# A nanobody against ferrous iron transport protein A

The surface this nanobody covers runs from the target's amino terminus, across the edge of a β-strand, to a neighboring helix. The target is ferrous iron transport protein A from the Bacteroidota/Chlorobiota group.

Target sequence: MLKPIRQANRGEYFTIYSLDCSNDEAFGLQQLGCFVGACGRLISGSSDIILQIGETRLAISERLAKTILIRSQ

Starting nanobody: QVQLVESGGGLVQAGGSLRLSCAASGRTSSIVDMGWFRQAPGKEREFVAVVERDGRTTDYAHSVKGRFTISRDNAKNTVYLQMNSLKPEDTAVYYCAVIFEITPRIRLLYWGQGTQVTVSS

Predicted structure:
Amino acid sequence: MLKPIRQANRGEYFTIYSLDCSNDEAFGLQQLGCFVGACGRLISGSSDIILQIGETRLAISERLAKTILIRSQ
Amino acid sequence: QVQLVESGGGLVQAGGSLRLSCAASGRTSSIVDMGWFRQAPGKEREFVAVVERDGRTTDYAHSVKGRFTISRDNAKNTVYLQMNSLKPEDTAVYYCAVIFEITPRIRLLYWGQGTQVTVSS
């Protein structure tokens, strides 16, 4: 089931499905490990989203988090 | 680029049916998935249904499974949502979504303007 990453529960595992952002933003996210098919887990998600992808933890602003669509695992 | 034209929304009584359509035109060759999201007043936009390029691989939100059917016509680049057994809680603006594959690692989502569906009790 697809949903915005902001709607993930704490500790929920997911895969990156698509991005609703500019090409430059998508390229930047890819460089950080946020690319289609990457597996991640939500660490915390109040206003800024903290997620784990592989061994890396990323802090994503609320604005950028709104652009990320995930599939729950 | 790509233009999305949504239609089929309206006012319907509970238990009724509506069929939404969304036609994509322009640079459509990179479209991989087509789908629908909805946004009710005071709520965040939520997933409804998606269909992959093969026209057979689908996924649905649990709240609509068994009542809604998504389909697509690839020759017309059009996605449909057949909504049956409508309930007042289905009232929302329904947004067409198309997903473009730019590279194997980058998929971008484009939204339509939305079409209002209102289900009265």
């Amino acid at each position: 089931m697809l949903k915005p990453i902001r709607q993930a529960n704490r500790g929920e595992y997911f895969t990156i499905y698509s991005l609703d952002c500019s090409n430059d933003e998508a390229f930047g996210l890819q460089q950080l490990g946020c690319f289609v098919g990457a597996c991640g887990r939500l660490i915390s998600g109040s206003s800024d989203i903290i997620l784990q992808i592989g061994e890396t933890r990323l802090a994503i602003s609320e604005r950028l988090a709104k652009t990320i669509l995930i599939r729950s695992q | 680029q790509v233009q999305l034209v949504e239609s089929g929304g309206g006012l319907v009584q509970a238990g009724g049916s509506l069929r939404l359509s969304c036609a994509a035109s322009g640079r459509t060759s990179s479209i991989v998935d087509m789908g629908w999201f909805r946004q009710a007043p005071g709520k965040e936009r939520e997933f409804v249904a998606v269909v992959e390029r093969d026209g057979r691989t689908t996924d649905y939100a649990h709240s609509v499974k068994g009542r809604f059917t998504i389909s697509r016509d690839n020759a017309k680049n059009t996605v449909y949502l057949q909504m049956n057994s409508l309930k007042p809680e289905d009232t929302a603006v329904y947004y067409c979504a198309v997903i473009f594959e730019i590279t194997p690692r980058i998929r971008l989502l484009y939204w339509g303007q939305g079409t209002q569906v209102t289900v009265s009790s």

All structures and binding effects here are computed by a model, not measured. Residues are numbered sequentially along each chain, without an antibody numbering scheme. Each variant makes one swap in the parent, the best design up to that point.

## Tyrosine in place of Leu109

Binder Leu109, in the CDR3 loop, shares a backbone hydrogen bond with target Leu19 and rests against Asp20. Is the tyrosine variant predicted to improve on the parent?

Result: No, it is a large step backward. The model cannot place it reliably on the target. The ring may be too bulky beside the paired backbones.

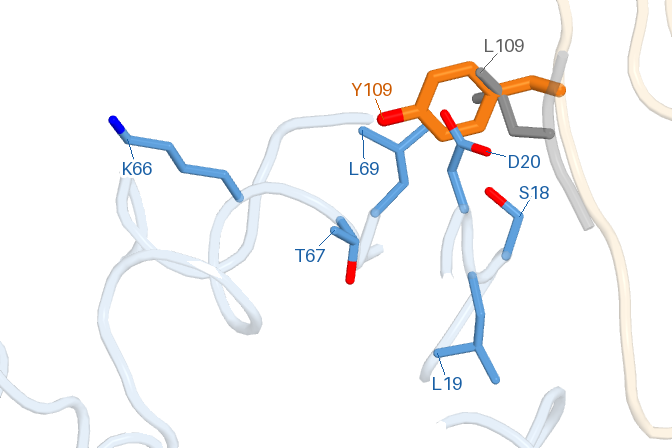
Tyrosine in place of Leu109 near target Leu19 and Asp20, with the old side chain gray, the new one orange and target residues blue. The close-ups each come from a single predicted structure, whose polar contacts are dashed; the discussion ignores those that don't recur across predictions.

## Tyrosine in place of Ile106

Binder Ile106, in CDR3, lies against Ala26, Phe27 and Gln30 of the target helix. Should we expect tyrosine to leave binding intact, or change it?

Result: Change it, for the worse. Tyrosine keeps Ala26, reaches target Leu19 and hydrogen-bonds to Asn23 and the Cys21 backbone, but leaves Phe27 and Gln30. Binder Leu108 shifts from Leu19 to Asp20, while Leu109 and Trp111 lose their hydrogen bonds. The ring seems to dislodge the loop.

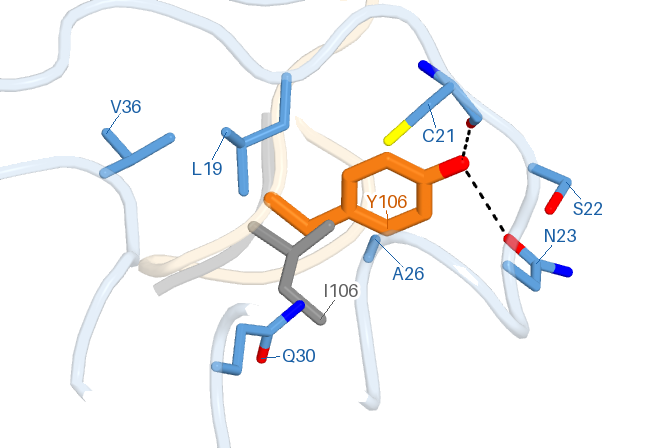
Tyrosine in place of Ile106, with target Leu19, Cys21, Asn23 and Ala26.

## Histidine in place of Arg107

Binder Arg107, in CDR3, touches target Ser18 and Val36 and bonds to Leu19, backbone to backbone. Does histidine make the nanobody a weaker binder in the model?

Result: No, a stronger one, and this variant becomes the parent. The contacts stay the same, so they do not explain the gain. A shorter, less flexible side chain may settle more easily here.

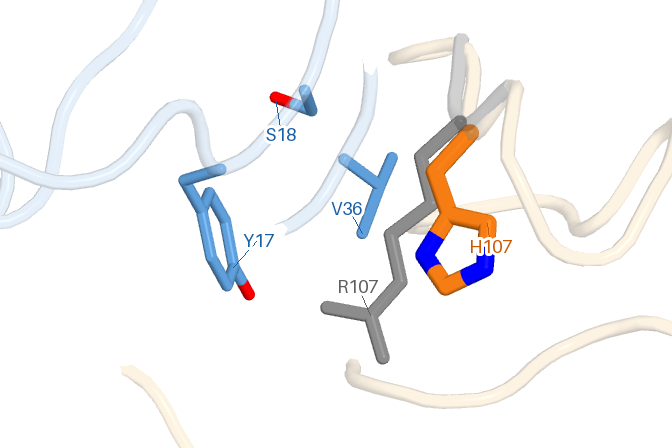
Histidine in place of Arg107, with target Tyr17, Ser18 and Val36.

## Asparagine in place of Asp59

Binder Asp59, in CDR2, forms a salt bridge with target Arg71 and a hydrogen bond to the Met1 backbone. What would you expect asparagine to do to binding strength, if anything?

Result: Probably weaken it greatly. The salt bridge disappears, and asparagine touches Met1 and bonds to the backbone of target Leu2. Binder Phe37 leaves target Leu69, and binder Phe47 moves from Met1 and Leu2 to Pro4. The negative charge likely anchors this side of the interface.

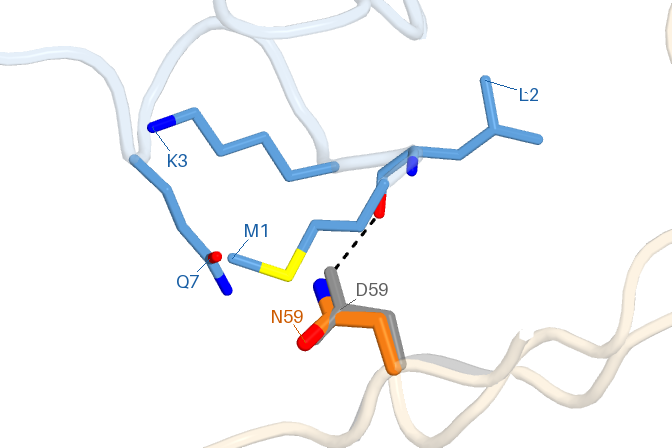
Asparagine in place of Asp59 near target Met1 and Leu2, with the old binder laid onto the new pose.

## Leucine in place of Ile102

Binder Ile102, in CDR3, only grazes target Asn23. Estimate whether leucine improves, impairs or maintains binding.

Result: It likely improves binding, and this variant, which retains His107, becomes the parent. Leucine sits against target Asn23 and Phe27, and binder Thr103 now meets Phe27 too. Branching farther from the backbone may help the side chain reach the helix and cover its aromatic ring.

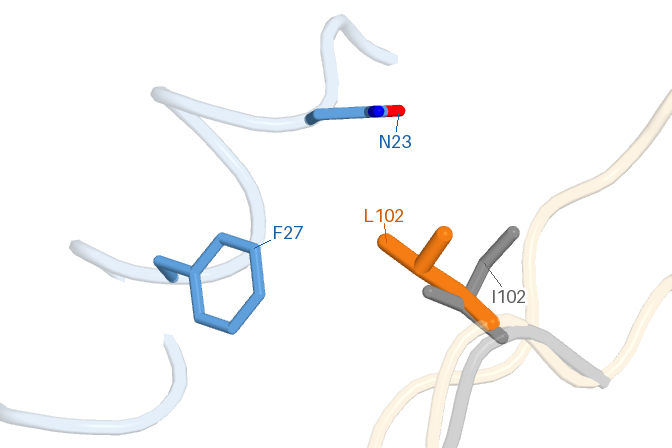
Leucine in place of Ile102, with target Asn23 and Phe27.

## Tyrosine in place of Leu108

Binder Leu108, in CDR3, makes a hydrophobic contact with target Leu19. With tyrosine there, how does predicted binding compare with the parent's?

Result: It is far worse. No dependable complex emerges, perhaps because the space between the target's strand and helix cannot take the ring.

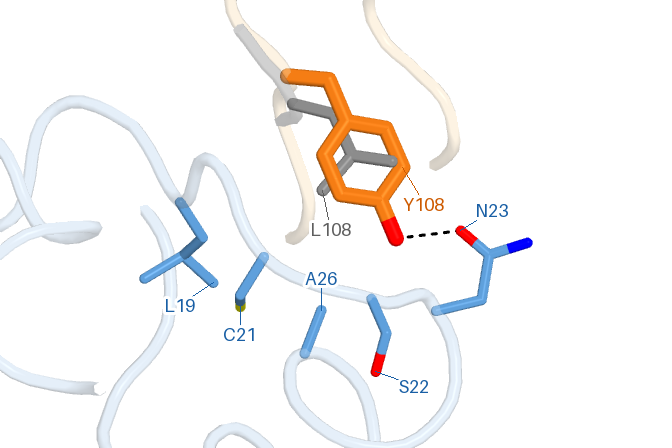
Tyrosine in place of Leu108, with target Leu19, Cys21, Asn23 and Ala26.

## Tyrosine in place of Ile99

Binder Ile99, early in CDR3, leans on Tyr17 and Ser18 of the target strand. Is the tyrosine variant predicted to be an improvement?

Result: No, it falls far behind. Tyrosine keeps both contacts and adds target Leu69, so lost contacts are not the explanation. The larger side chain may crowd the site or strain the loop.

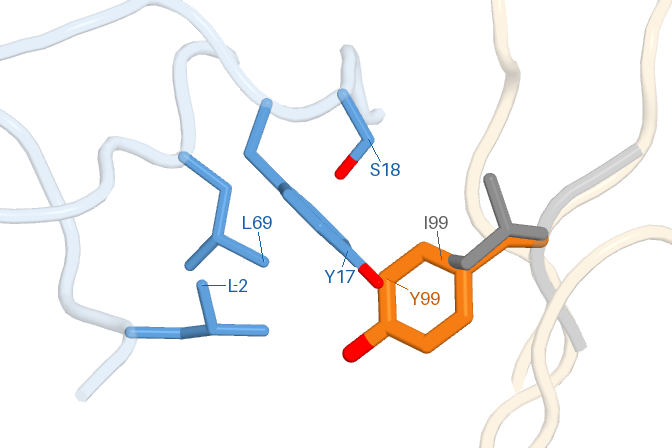
Tyrosine in place of Ile99, with target Tyr17, Ser18 and Leu69.

## Arginine in place of His107

In the current parent, binder His107 bonds to the backbone of target Leu19 and touches Val36. Should we expect restoring arginine to preserve binding, or change it?

Result: Change it, much for the worse. The model settles on no reliable arrangement, although it does for the starting design, which differs only at binder position 102. The benefit of Leu102 may therefore depend on His107.

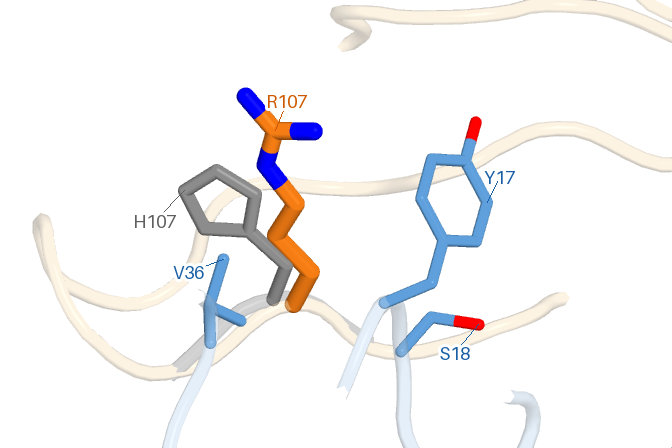
Arginine in place of His107, with target Tyr17, Ser18 and Val36.

## Valine in place of Leu108

Valine is one carbon smaller than binder Leu108, which rests on target Leu19. Does this swap weaken predicted binding?

Result: Yes, greatly. Valine only brushes target Leu19, Cys21 and Ala26. Binder Leu102 loses Phe27, and binder Leu109 trades Asp20 for Ser18 and Leu69. Valine appears too short to seat the loop in the same way.

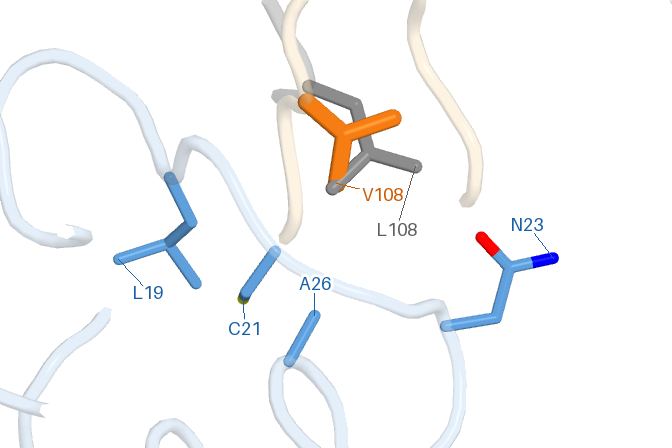
Valine in place of Leu108, with target Leu19, Cys21 and Ala26.

## Tyrosine in place of His107

Binder His107 holds a small ring against target Val36, beside its backbone bond to Leu19. What would you expect tyrosine to do to binding?

Result: Probably weaken it severely. The variant has no trustworthy placement on the target. A ring alone seems insufficient, and tyrosine, like arginine, may be too long.

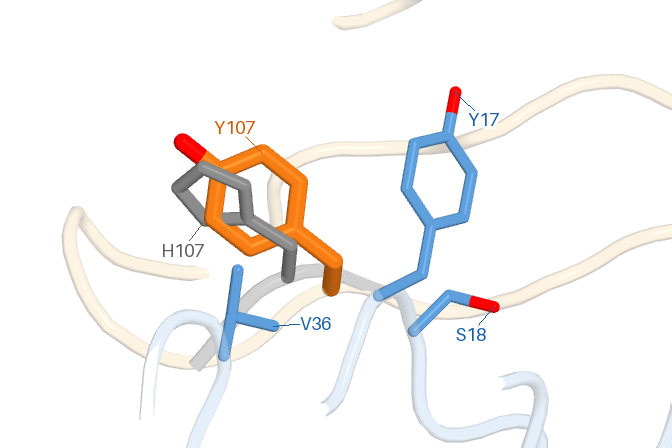
Tyrosine in place of His107, with target Tyr17, Ser18 and Val36.

## Proline in place of His107

Binder His107 uses its side chain to touch target Val36 and its backbone to bond with Leu19. Estimate whether proline improves, impairs or maintains binding.

Result: It likely impairs binding badly, and the model finds no convincing complex. Proline lacks a backbone NH and restricts the chain's shape, either of which could upset pairing with the target strand.

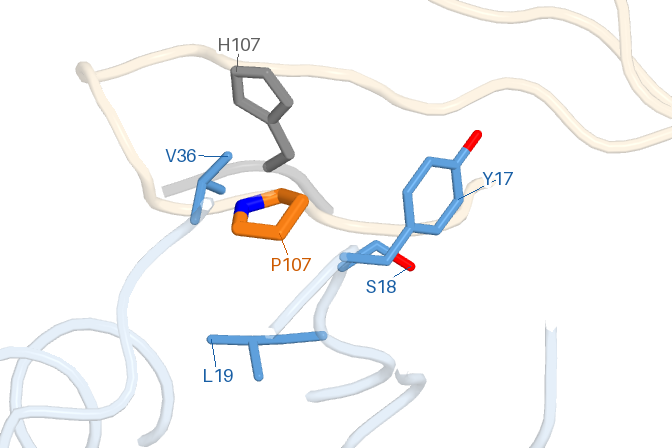
Proline in place of His107 near target Leu19 and Val36, with the variant laid onto the earlier design's pose.

## Histidine in place of Leu109

Binder Leu109 still touches target Asp20 and pairs with the Leu19 backbone. With histidine there, how does predicted binding compare with the parent's?

Result: It is worse. Histidine keeps both interactions, adds hydrogen bonds to target Ser18 and the Leu19 backbone, and lies against Ser18, Leu19 and Leu69. These extra contacts do not explain the decline. As with tyrosine, a ring with polar atoms may fit less well or cost more to strip of water.

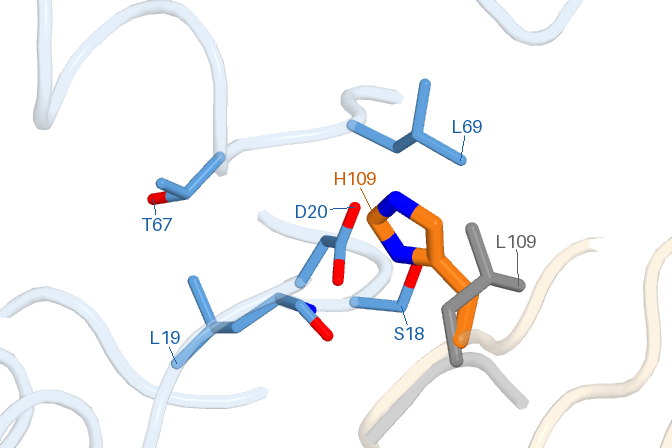
Histidine in place of Leu109, with target Ser18, Leu19, Asp20 and Leu69.

## Glutamine in place of Leu108

Binder Leu108 presents a nonpolar tip to target Leu19, whereas glutamine ends in an amide. Is this variant predicted to improve on the parent?

Result: No, it is a major step backward. Glutamine leaves Leu19 and hydrogen-bonds to target Asn23 and the Cys21 backbone. Binder Leu102 loses Asn23, and binder Thr103 loses Phe27. The polar bonds apparently cannot replace leucine's close fit.

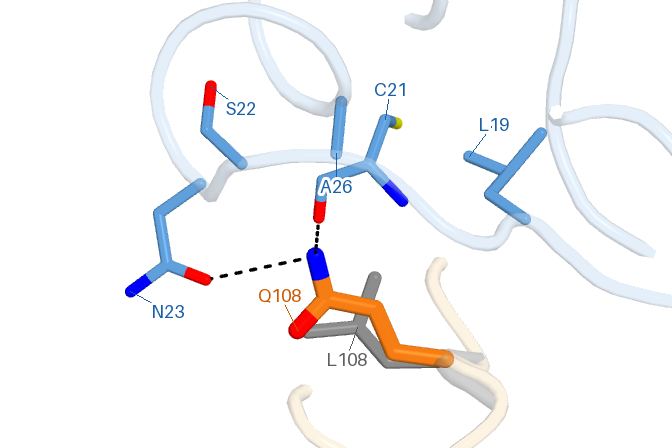
Glutamine in place of Leu108, with target Leu19, Cys21 and Asn23.

## Tryptophan in place of Ile106

Binder Ile106 nestles against target Ala26, Phe27 and Gln30. Should we expect tryptophan to leave binding intact, or change it?

Result: Change it, sharply for the worse. The model cannot position this variant with confidence. Together with the tyrosine swap here, this suggests little room for large rings against the helix.

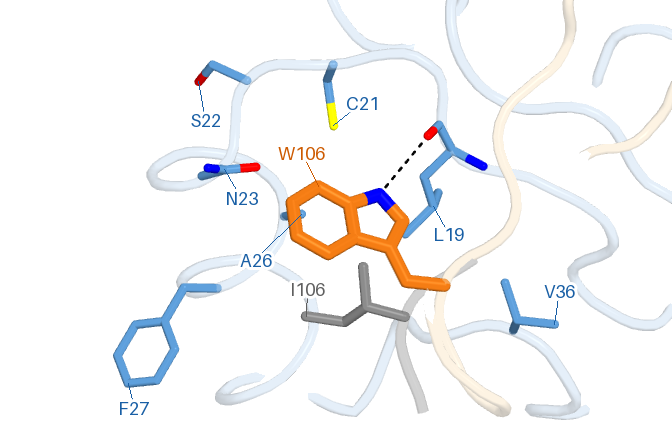
Tryptophan in place of Ile106, with target Ala26 and Phe27.

## Serine in place of Arg105

Binder Arg105, in CDR3, lies along target Phe35 and shares a backbone hydrogen bond with Val36. Does serine make the modelled binding weaker?

Result: Yes, much weaker. The backbone bond survives, but the Phe35 contact is gone. Arginine's long chain and flat, charged tip suit an aromatic surface, which serine is probably too short to reach.

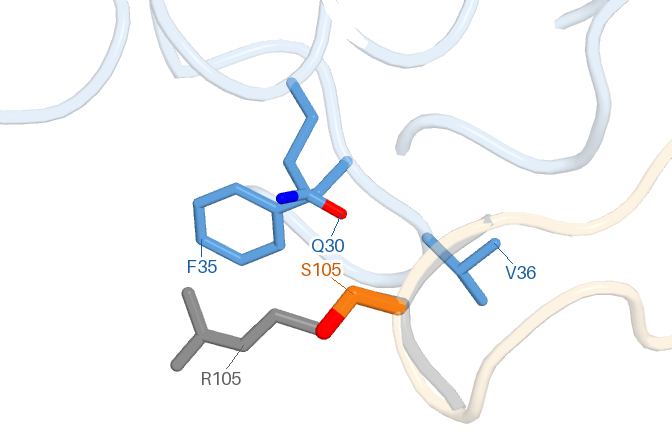
Serine in place of Arg105, with target Gln30, Phe35 and Val36.

## Histidine in place of Arg105

Histidine offers a short, mostly neutral ring where binder Arg105 touches target Phe35 and bonds to the Val36 backbone. What would you expect this to do to binding?

Result: Probably weaken it greatly. Like serine, histidine keeps the backbone bond but misses Phe35. Length, positive charge or both may matter, and these variants cannot separate the two.

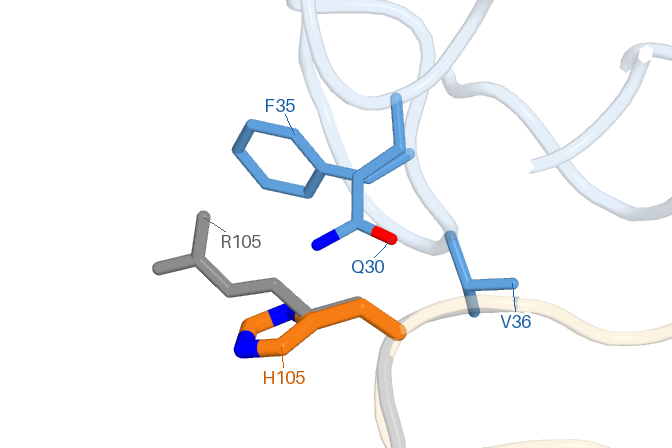
Histidine in place of Arg105, with target Gln30, Phe35 and Val36.

## Isoleucine in place of Leu108

Isoleucine has the same atoms as binder Leu108, which contacts target Leu19, but branches nearer the backbone. Estimate whether it improves, impairs or maintains binding.

Result: It likely impairs binding by a wide margin. Isoleucine merely skims target Leu19, Cys21, Asn23 and Ala26, while binder His107 gains Ser18. With valine, tyrosine and glutamine also predicted to do poorly, leucine's particular shape seems to matter beyond its hydrophobicity.

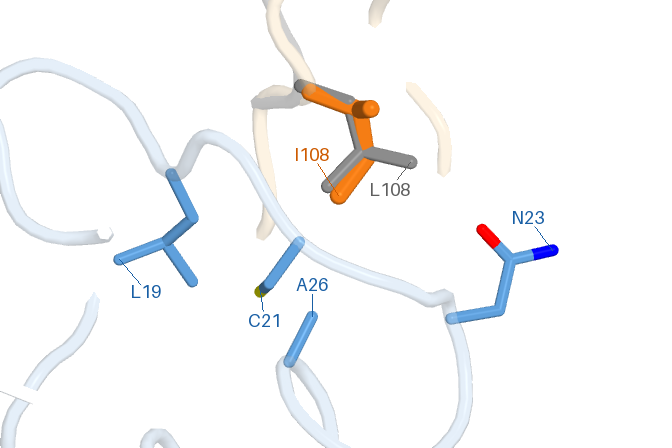
Isoleucine in place of Leu108, with target Leu19, Cys21, Asn23 and Ala26.

## The resulting design

The best design overall carries histidine in place of Arg107 and leucine in place of Ile102. It is predicted to bind far better than the starting nanobody, with moderate confidence in the modelled interface.

Its sequence: QVQLVESGGGLVQAGGSLRLSCAASGRTSSIVDMGWFRQAPGKEREFVAVVERDGRTTDYAHSVKGRFTISRDNAKNTVYLQMNSLKPEDTAVYYCAVIFELTPRIHLLYWGQGTQVTVSS

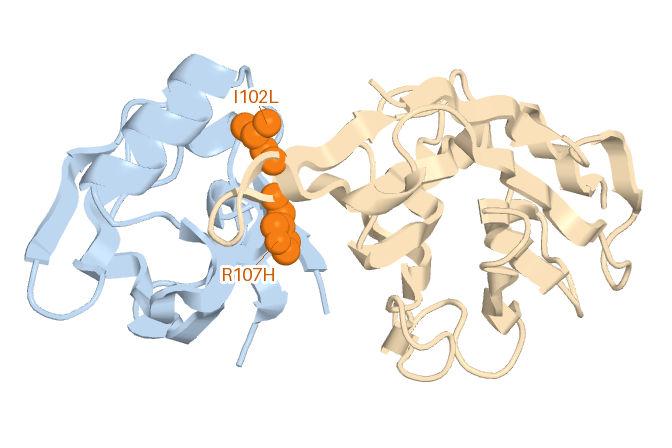
The whole complex, with the target pale blue, the binder pale orange and the swapped side chains as orange spheres.

## What this target wants from a binder

The predictions favor a CDR3 that pairs its backbone with the target's, through binder positions 107 and 109 at Leu19 and position 105 at Val36. Among the side chains tried, they favor histidine at 107, leucine at 108 and 109, and arginine at 105 against target Phe35. Compact hydrophobic residues suit the adjoining surfaces: binder Leu102 and Ile106 on the helix around Phe27, and binder Ile99 on Tyr17 and Ser18.

Outside CDR3, they favor aspartate at binder position 59, opposite target Arg71. Binder Asp33, Phe37, Glu44, Phe47, Val50 and Trp111 also contact the target, but their preferences are untested.

The predictions argue against large aromatics at binder positions 99 and 106 through 109, proline at 107, shortening Arg105 and neutralizing Asp59. Extra hydrogen bonds and contacts are no guarantee of stronger predicted binding, so the safer course is to keep the backbone pairing and the close fit around it.